An arginine held between two binder aspartates marked the modelled site on the target, a MoaD/ThiS family protein from Bacillota. The site comprised charged helical surfaces and an adjoining loop, and the binder was an antibody Fv.

Target sequence: MKVKFFALLREITGLKETDAFQGATVRELLESLCAKYGRRLEEWVFAPREAQGPRSLSGNVIILVNGRAIEHLAGLETPLKKTDEVAIFPKLAGG

Starting Fv: VH: EVQLLESGGGLVQPGGSLRLSCAASGFTLSYYLMMWVRQAPGKGLEWVSSITPSGSVTFYADTVKGRFTISRDNSKNTLYLQMNSLRAEDTAVYYCARESDDSPEAFGYWGQGTLVTVSS VL: QSALTQPASVSGSPGQSITISCTGTSSDIGGYVDISWYQQHPGKAPKLMIYDDSKRPSGVSNRFSGSKSGNTASLTISGLQAEDEADYYCSSSESIGTPVFGTGTKVTVL

This is the structural model for those sequences.
């Protein structure tokens, strides 16, 4: 699948886009990306845990699958196909 | 409470195989990054292998790559380390560890370890 | 690659402060690489004392503090007590899930 990075995420990854990563879900894809790009990317995409359980999506990013925000899909458990396009944006903080 | 219990250690000849288990309780294993770390007698800690929460990515130290396999059984909440082609230098206490809730680069929960002795 | 370098031993008297260094390359310690510290008493499993360079897990005394500057991380134990006698390991990770441990430091309380 194609993964696109925007804004400061391009600086963290050194890439505008890549097809070198896979995952059956958005969560799996993000885990594979964090394995490569380390803590700097991890802190952008995953929120700290408040209780035991799976990591939640950070409030600092927007993730689109084929142009649709994952909040309107199944969130981190959104299924992915090899032909899908995943775009990752940092959220812009107001003022 | 979070607990980790390793088992499966013992005496084995060089070239032999052994499977270590790490039974987890107090948390769901598949939600966390898990690893194996070993410590030879009188020596320091050495990372061996890790597995991501989804199981989609596994990692191995160069010293064990091709000989050891990390895996898990979610229905049993148990982590495994399959060790093949064992060598004398694999003699160590083997710990399983879980990532901290606050940081995936830190490991806040450890088992008590299981001893593997590789000797003729 | 190579292990992070620590002094083999450090000693102090009760009530003193001691500092343990952990030295590596810029890829091991510098930049965006977070450092953890572990305490290990003889025959026991390691215990996490410091994560993210300077943060303490719940239940760890504020006598333990961590810092990082350049290619060196430091663990400071203030108000040294007999139970602080143990082995101490730093750890870093270039990527998540692949930690590198330091060579270890034996702390002796005189």
């Amino acid at each position: 699948m194609k993964v696109k990075f925007f804004a400061l995420l391009r600086e963290i990854t050194g890439l505008k886009e890549t097809d070198a990563f896979q995952g059956a879900t958005v969560r799996e894809l993000l885990e594979s990306l964090c394995a490569k790009y380390g803590r700097r990317l991890e802190e952008w995409v995953f929120a700290p845990r408040e209780a035991q359980g799976p990591r939640s999506l950070s409030g600092n990013v927007i993730i689109l699958v084929n142009g649709r925000a994952i909040e309107h899909l199944a969130g981190l458990e959104t299924p992915l196909k090899k032909t899908d396009e995943v775009a990752i944006f940092p959220k812009l903080a107001g003022g | 409470e979070v607990q980790l219990l390793e088992s499966g250690g013992g005496l084995v000849q060089p070239g032999g195989s052994l499977r270590l288990s790490c039974a987890a309780s107090g948390f769901t294993l598949s939600y966390y990054l898990m690893m194996w770390v070993r410590q030879a007698p009188g020596k320091g800690l050495e990372w061996v292998s890790s597995i991501t929460p989804s199981g989609s990515v596994t990692f191995y130290a160069d010293t064990v790559k091709g000989r050891f396999t990390i895996s898990r059984d979610n229905s049993k909440n148990t982590l495994y380390l399959q060790m093949n082609s064992l060598r004398a230098e694999d003699t160590a206490v083997y710990y399983c560890a879980r990532e901290s809730d606050d940081s995936p680069e830190a490991f806040g929960y450890w088992g008590q370890g299981t001893l593997v002795t590789v000797s003729s | 690659q190579s292990a992070l370098t620590q002094p083999a031993s450090v000693s102090g008297s009760p009530g003193q402060s001691i500092t343990i260094s952990c030295t590596g390359t810029s890829s091991d310690i510098g930049g965006y690489v977070d450092i953890s510290w572990y305490q290990q008493h003889p025959g026991k499993a390691p215990k996490l004392m410091i994560y993210d360079d300077s943060k303490r897990p719940s239940g760890v005394s504020n006598r333990f503090s961590g810092s990082k500057s350049g290619n060196t991380a430091s663990l400071t134990i203030s108000g040294l007590q007999a139970e602080d006698e143990a082995d101490y390991y730093c750890s870093s990770s270039e990527s998540i899930g692949t930690p590198v441990f330091g060579t270890g430091t034996k702390v002796t309380v005189l």

All structures and effects on binding were computed, and none was measured. Numbering is sequential along each chain; binder residues are marked VH or VL, and unmarked residues belong to the target.

At the start, that arginine, Arg39, formed salt bridges with VL Asp34 and VL Asp52. CDR-H2 lay along the helix bearing Glu28, Glu31, Ser32 and Ala35. VH Tyr31 and VH Tyr32 met the loop from Arg49 to Pro54, while VH Glu99 paired with Arg49. This Fv served as the current lead until displaced.

The first design combined VH S56N and VH D101N and was predicted to be damaging. VH Ser56 had rested against Glu28, and VH Asp101 against Arg49. No reliable pose emerged, so the cause was uncertain, although removing a negative charge near Arg49 may have contributed.

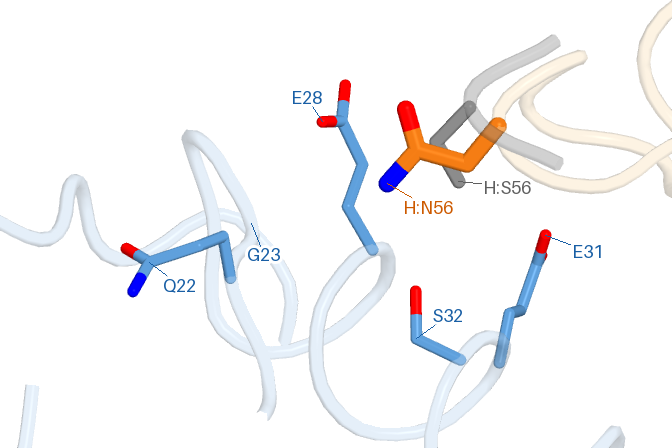
VH S56N beside Glu28, Glu31 and Ser32, with the old side chain gray, the new one orange and target residues blue. Throughout, dashed lines are the polar contacts of just the one model drawn; the text goes by what most predictions agree on, which may be fewer bonds.

Pairing VH P53G with VL Y32F was predicted to be severely damaging. The proline had contacted Glu31 and the tyrosine Arg40, but the variant could not be placed confidently. Glycine may have loosened CDR-H2, an effect inseparable here from losing the tyrosine hydroxyl.

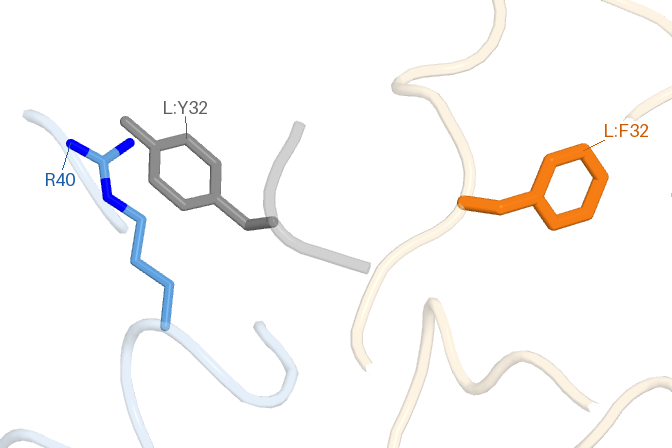
VL Y32F near Arg40, overlaid on the earlier pose.

VH Y31V, made alone, was predicted to be strongly damaging. The tyrosine had lain against Gly53 and Pro54 while its backbone hydrogen-bonded to Arg49. Valine gave no dependable pose, plausibly because a short, branched side chain cannot cover a glycine-proline surface as a flat ring does.

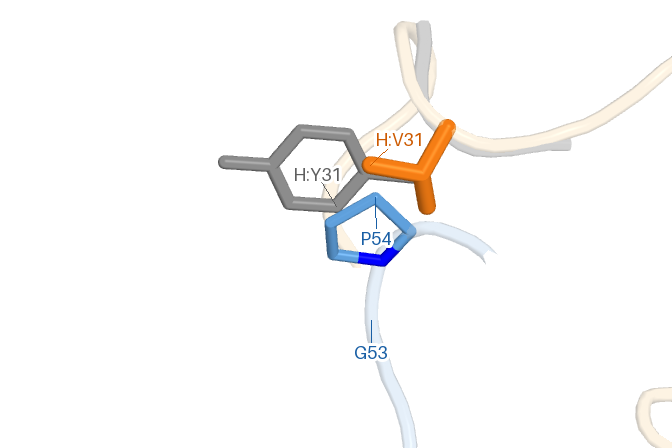
VH Y31V near Gly53 and Pro54, overlaid on the earlier pose.

For VH Y32A with VH S54R, the predicted effect was severely damaging. VH Tyr32 had contacted Arg49 and hydrogen-bonded to the Gly53 backbone; VH Ser54 had touched Glu28 and bonded to Glu31 through both backbone and hydroxyl. The new arrangement was unresolved, but placing a positive charge near these glutamates did not rescue the pair.

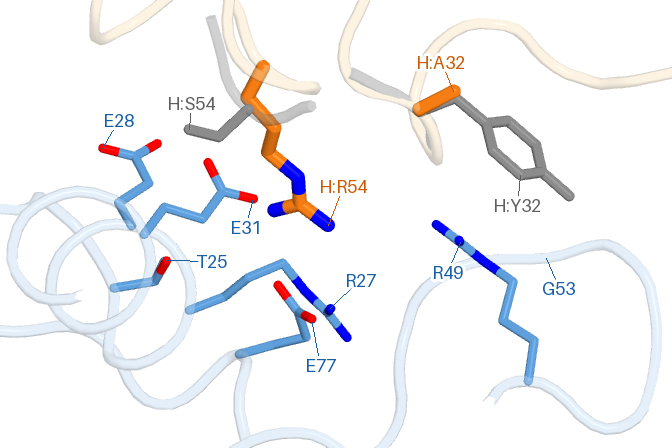
VH Y32A and VH S54R with Glu28, Glu31, Arg49 and Gly53, overlaid on the earlier pose.

A design carrying VH Y31M and VH F59L was predicted to be highly damaging. It removed the aromatic rings facing Gly53 and Pro54 on the loop and Ala35 on the helix, and yielded no trustworthy pose. Hydrophobicity alone was apparently insufficient at one or both positions.

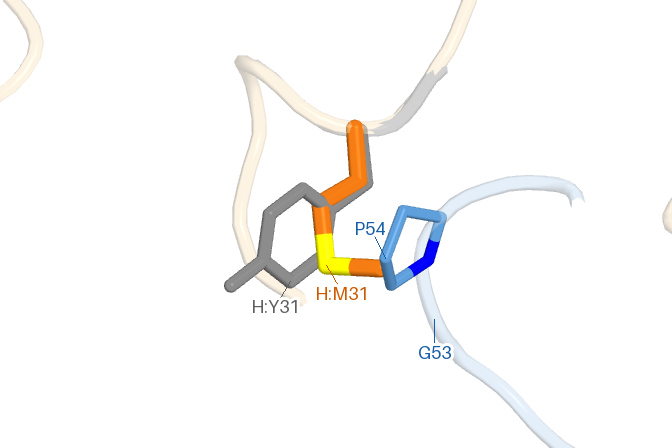
VH Y31M near Gly53 and Pro54, overlaid on the earlier pose.

Together, VH Y32G and VL Y32F were predicted to be severely damaging. No confident complex was obtained. Phenylalanine retained a ring that could meet Arg40, whereas glycine left no side chain for Arg49 or Gly53, making the VH edit the likelier, though unproven, cause.

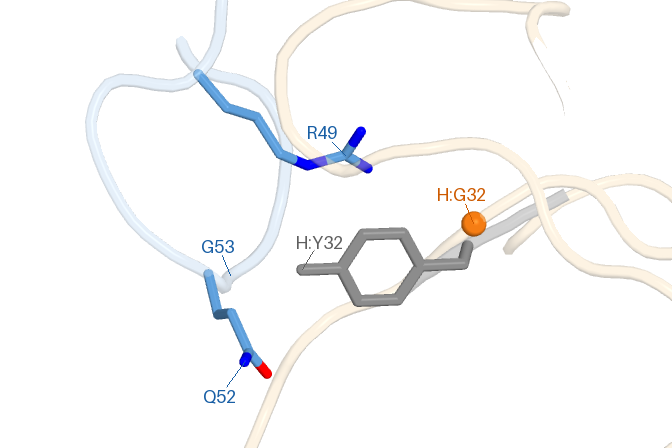
VH Y32G near Arg49, Gln52 and Gly53, overlaid on the earlier pose.

The single edit VH P53S was predicted to be tolerated, with essentially no change. Serine exchanged the proline's packing against Glu31 for a hydrogen bond to the same residue, seemingly an even trade. The starting Fv remained the current lead.

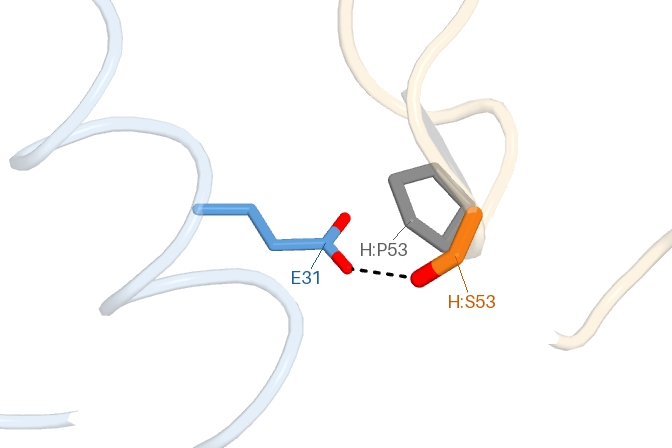
VH P53S beside Glu31.

VH E105S, in CDR-H3, was predicted to be advantageous and became the current lead. Both side chains only grazed Arg39, and VH Asp101 lost its contact with Arg49, so the contacts did not explain the gain. Reduced charge repulsion within this acidic CDR was one possibility.

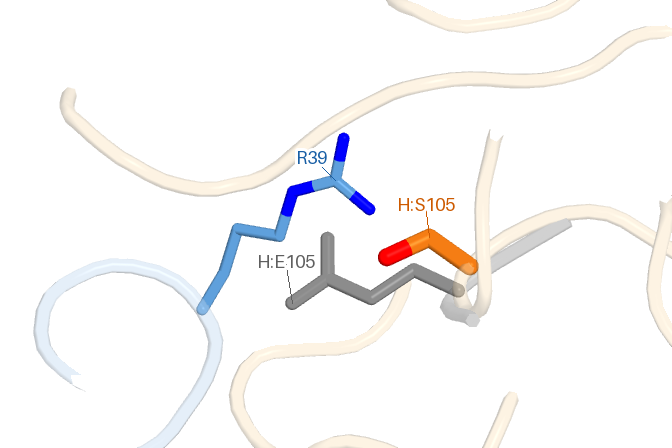
VH E105S beside Arg39.

Adding VH S54H and VH V57N was predicted to be strongly damaging. The serine had hydrogen-bonded to Glu31, and the valine had rested against Ser32 and Ala35. With no reliable pose, it could only be inferred that a bulky ring or a polar amide fitted this helix poorly.

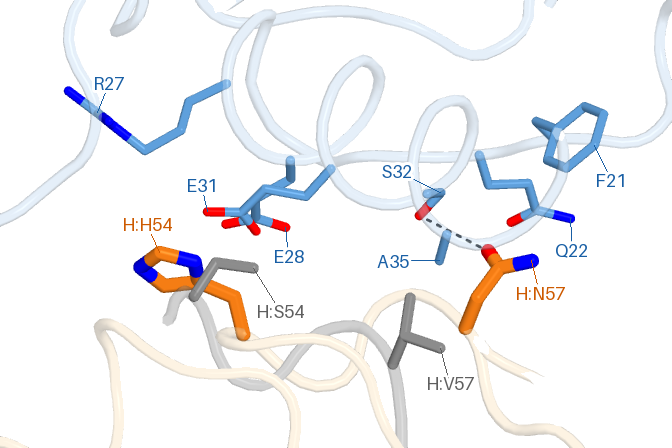
VH S54H and VH V57N with Glu28, Glu31, Ser32 and Ala35.

The combination of VH Y31R and VH S54V was predicted to be severely damaging. It took away both the ring covering Gly53 and Pro54 and a hydroxyl directed at Glu31. The binding mode became uncertain, and either loss could have been responsible.

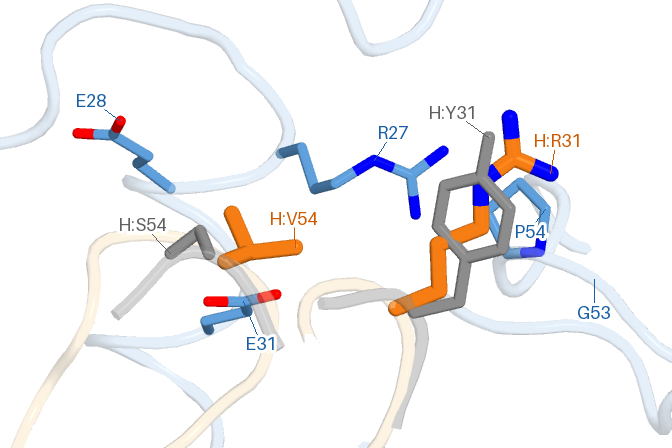
VH Y31R and VH S54V with Glu28, Glu31, Gly53 and Pro54, overlaid on the earlier pose.

VH T52S with VH F59W was predicted to be advantageous, and both edits joined the current lead. Serine preserved the threonine's hydrogen bond to Glu31, tryptophan kept the contact with Ala35, and VH Val57 gained contact with Glu31. The broader ring may have covered the small alanine better, or the smaller serine may have let CDR-H2 settle closer.

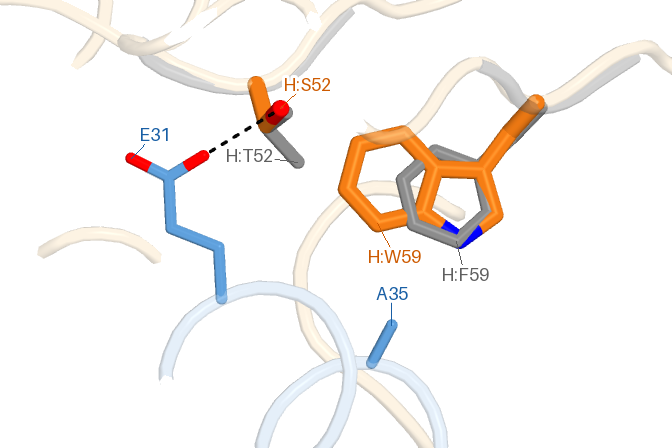
VH T52S and VH F59W with Glu31 and Ala35.

Introducing VH D102S and VL D34Y was predicted to be advantageous, and this design became the current lead. VL Asp34 had paired with Arg39 but sat near the like-charged Glu43; tyrosine lay against both and hydrogen-bonded to Glu43. VH Ser103 and VH Ser105 gained hydrogen bonds to Arg39, VH Asp101 returned to Arg49, and VH Val57 left Glu31. Relief of repulsion plausibly outweighed the lost salt bridge. VH position 102 made no persistent contact before or after, but could have contributed indirectly.

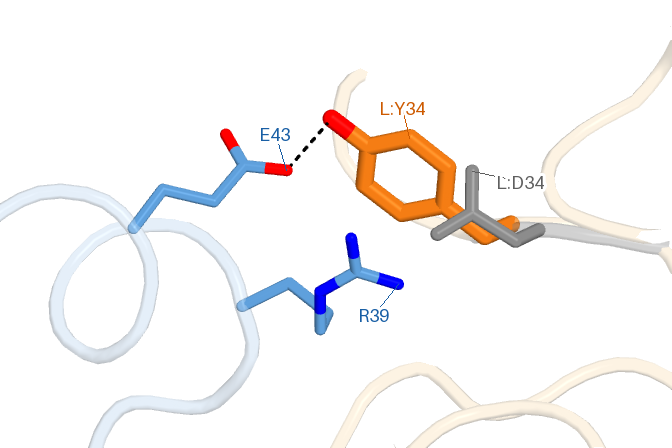
VL D34Y with Arg39 and Glu43.

The reversion VH S105E, together with VL I96Y, was predicted to be damaging. Glutamate touched Arg39 without the serine's hydrogen bond, and VH Ser103 also lost its bond there. VL Ile96 had fitted against Gly38, Arg39 and Glu42, whereas tyrosine met Cys34 instead, and VH Pro53 lost contact with Glu31. A new bond between the backbones of VL Glu94 and Arg39 apparently did not compensate.

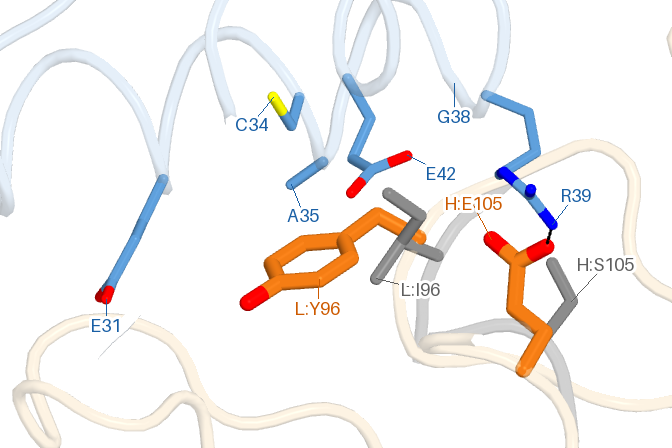
VH S105E and VL I96Y with Cys34, Gly38, Arg39 and Glu42.

With VH S56G and VL Y34T, the predicted effect was damaging. In the current lead, VH Ser56 contacted Glu28 and hydrogen-bonded to Glu31; glycine scarcely reached either. Threonine only brushed Arg39 and lost Glu43. VL Ile96 also left Arg39, although VH Val57 regained Glu31. Both replacements were probably too short to sustain their predecessors' contacts.

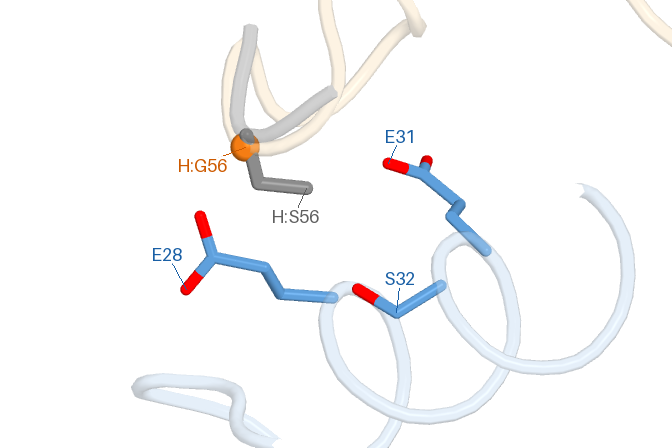
VH S56G near Glu28, Glu31 and Ser32.

The adjacent edits VH P53R and VH S54Q were predicted to be damaging. Arginine formed salt bridges with Glu31 and Glu42 but approached the positive Arg49 and Arg55. Glutamine lay against Arg27, Glu28 and Glu31, yet the hydrogen bonds to Glu31 from VH positions 52, 54 and 56 disappeared, with VH Ser56 bonding to Ser32 instead. The new salt bridges seemingly could not repay the repulsion and the disrupted network.

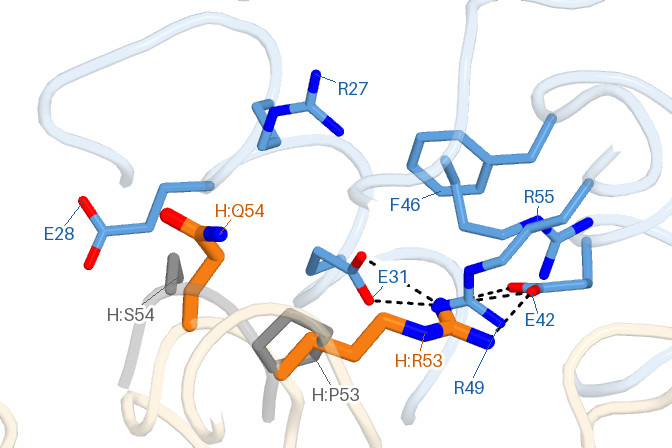
VH P53R and VH S54Q with Glu28, Glu31, Glu42, Arg49 and Arg55.

VH P53L combined with VH D101Y was predicted to be highly damaging. The original residues had contacted Glu31 and Arg49, respectively, and their larger replacements gave no dependable pose. Crowding or the loss of negative charge beside Arg49 may have been responsible.

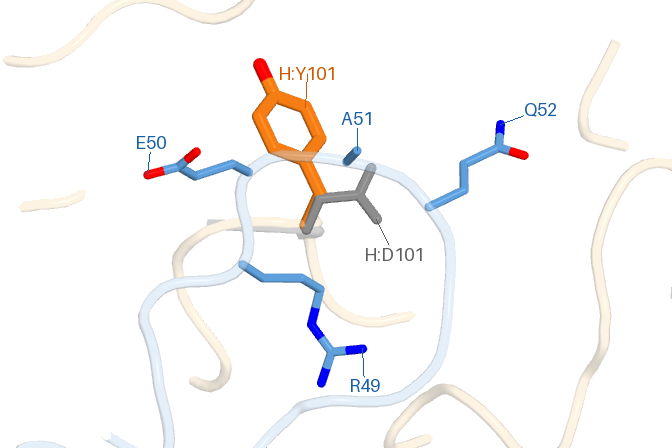
VH D101Y near Arg49, Glu50, Ala51 and Gln52.

On its own, VL Y32L was predicted to be tolerated, roughly matching the current lead without replacing it. Leucine lay against Arg40 as tyrosine had, suggesting that this contact needed neither a ring nor a hydroxyl. By inference, the earlier losses involving VL Y32F owed more to the accompanying VH edits.

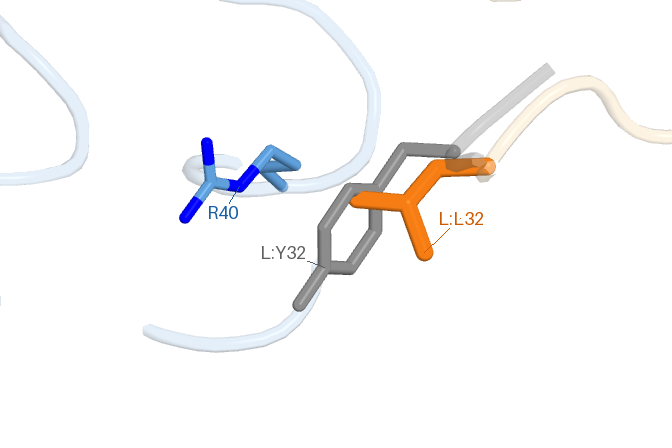
VL Y32L beside Arg40.

The best design overall carried VH T52S, VH F59W, VH D102S, VH E105S and VL D34Y, and its predicted binding was far better than that of the starting Fv.

Final Fv: VH: EVQLLESGGGLVQPGGSLRLSCAASGFTLSYYLMMWVRQAPGKGLEWVSSISPSGSVTWYADTVKGRFTISRDNSKNTLYLQMNSLRAEDTAVYYCARESDSSPSAFGYWGQGTLVTVSS VL: QSALTQPASVSGSPGQSITISCTGTSSDIGGYVYISWYQQHPGKAPKLMIYDDSKRPSGVSNRFSGSKSGNTASLTISGLQAEDEADYYCSSSESIGTPVFGTGTKVTVL

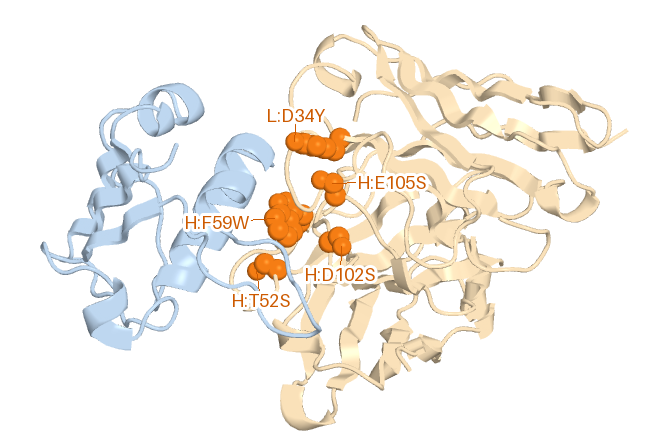
The final complex, with the target pale blue, the binder pale orange and side chains differing from the start shown as orange spheres.

On the target's loop, the predictions favored tyrosines at VH positions 31 and 32, with the clearest evidence for VH Tyr31; the acidic VH Glu99, never edited, and VH Asp101 stayed beside Arg49. Around Glu31 they favored small hydroxyl side chains at VH positions 52, 54 and 56, with proline or serine at VH position 53 and a large aromatic at VH position 59 over Ala35. Around Arg39 they favored serine at VH position 105, isoleucine at VL position 96 and a tyrosine at VL position 34 that also reached Glu43, alongside the unedited VL Asp52 and VH Ser103. Either tyrosine or leucine served against Arg40. The predictions disfavored removing the CDR-H1 rings, adding bulk at VH positions 53 and 54, and trading the Glu31 hydrogen bonds for salt bridges, although most of these preferences rested on paired edits.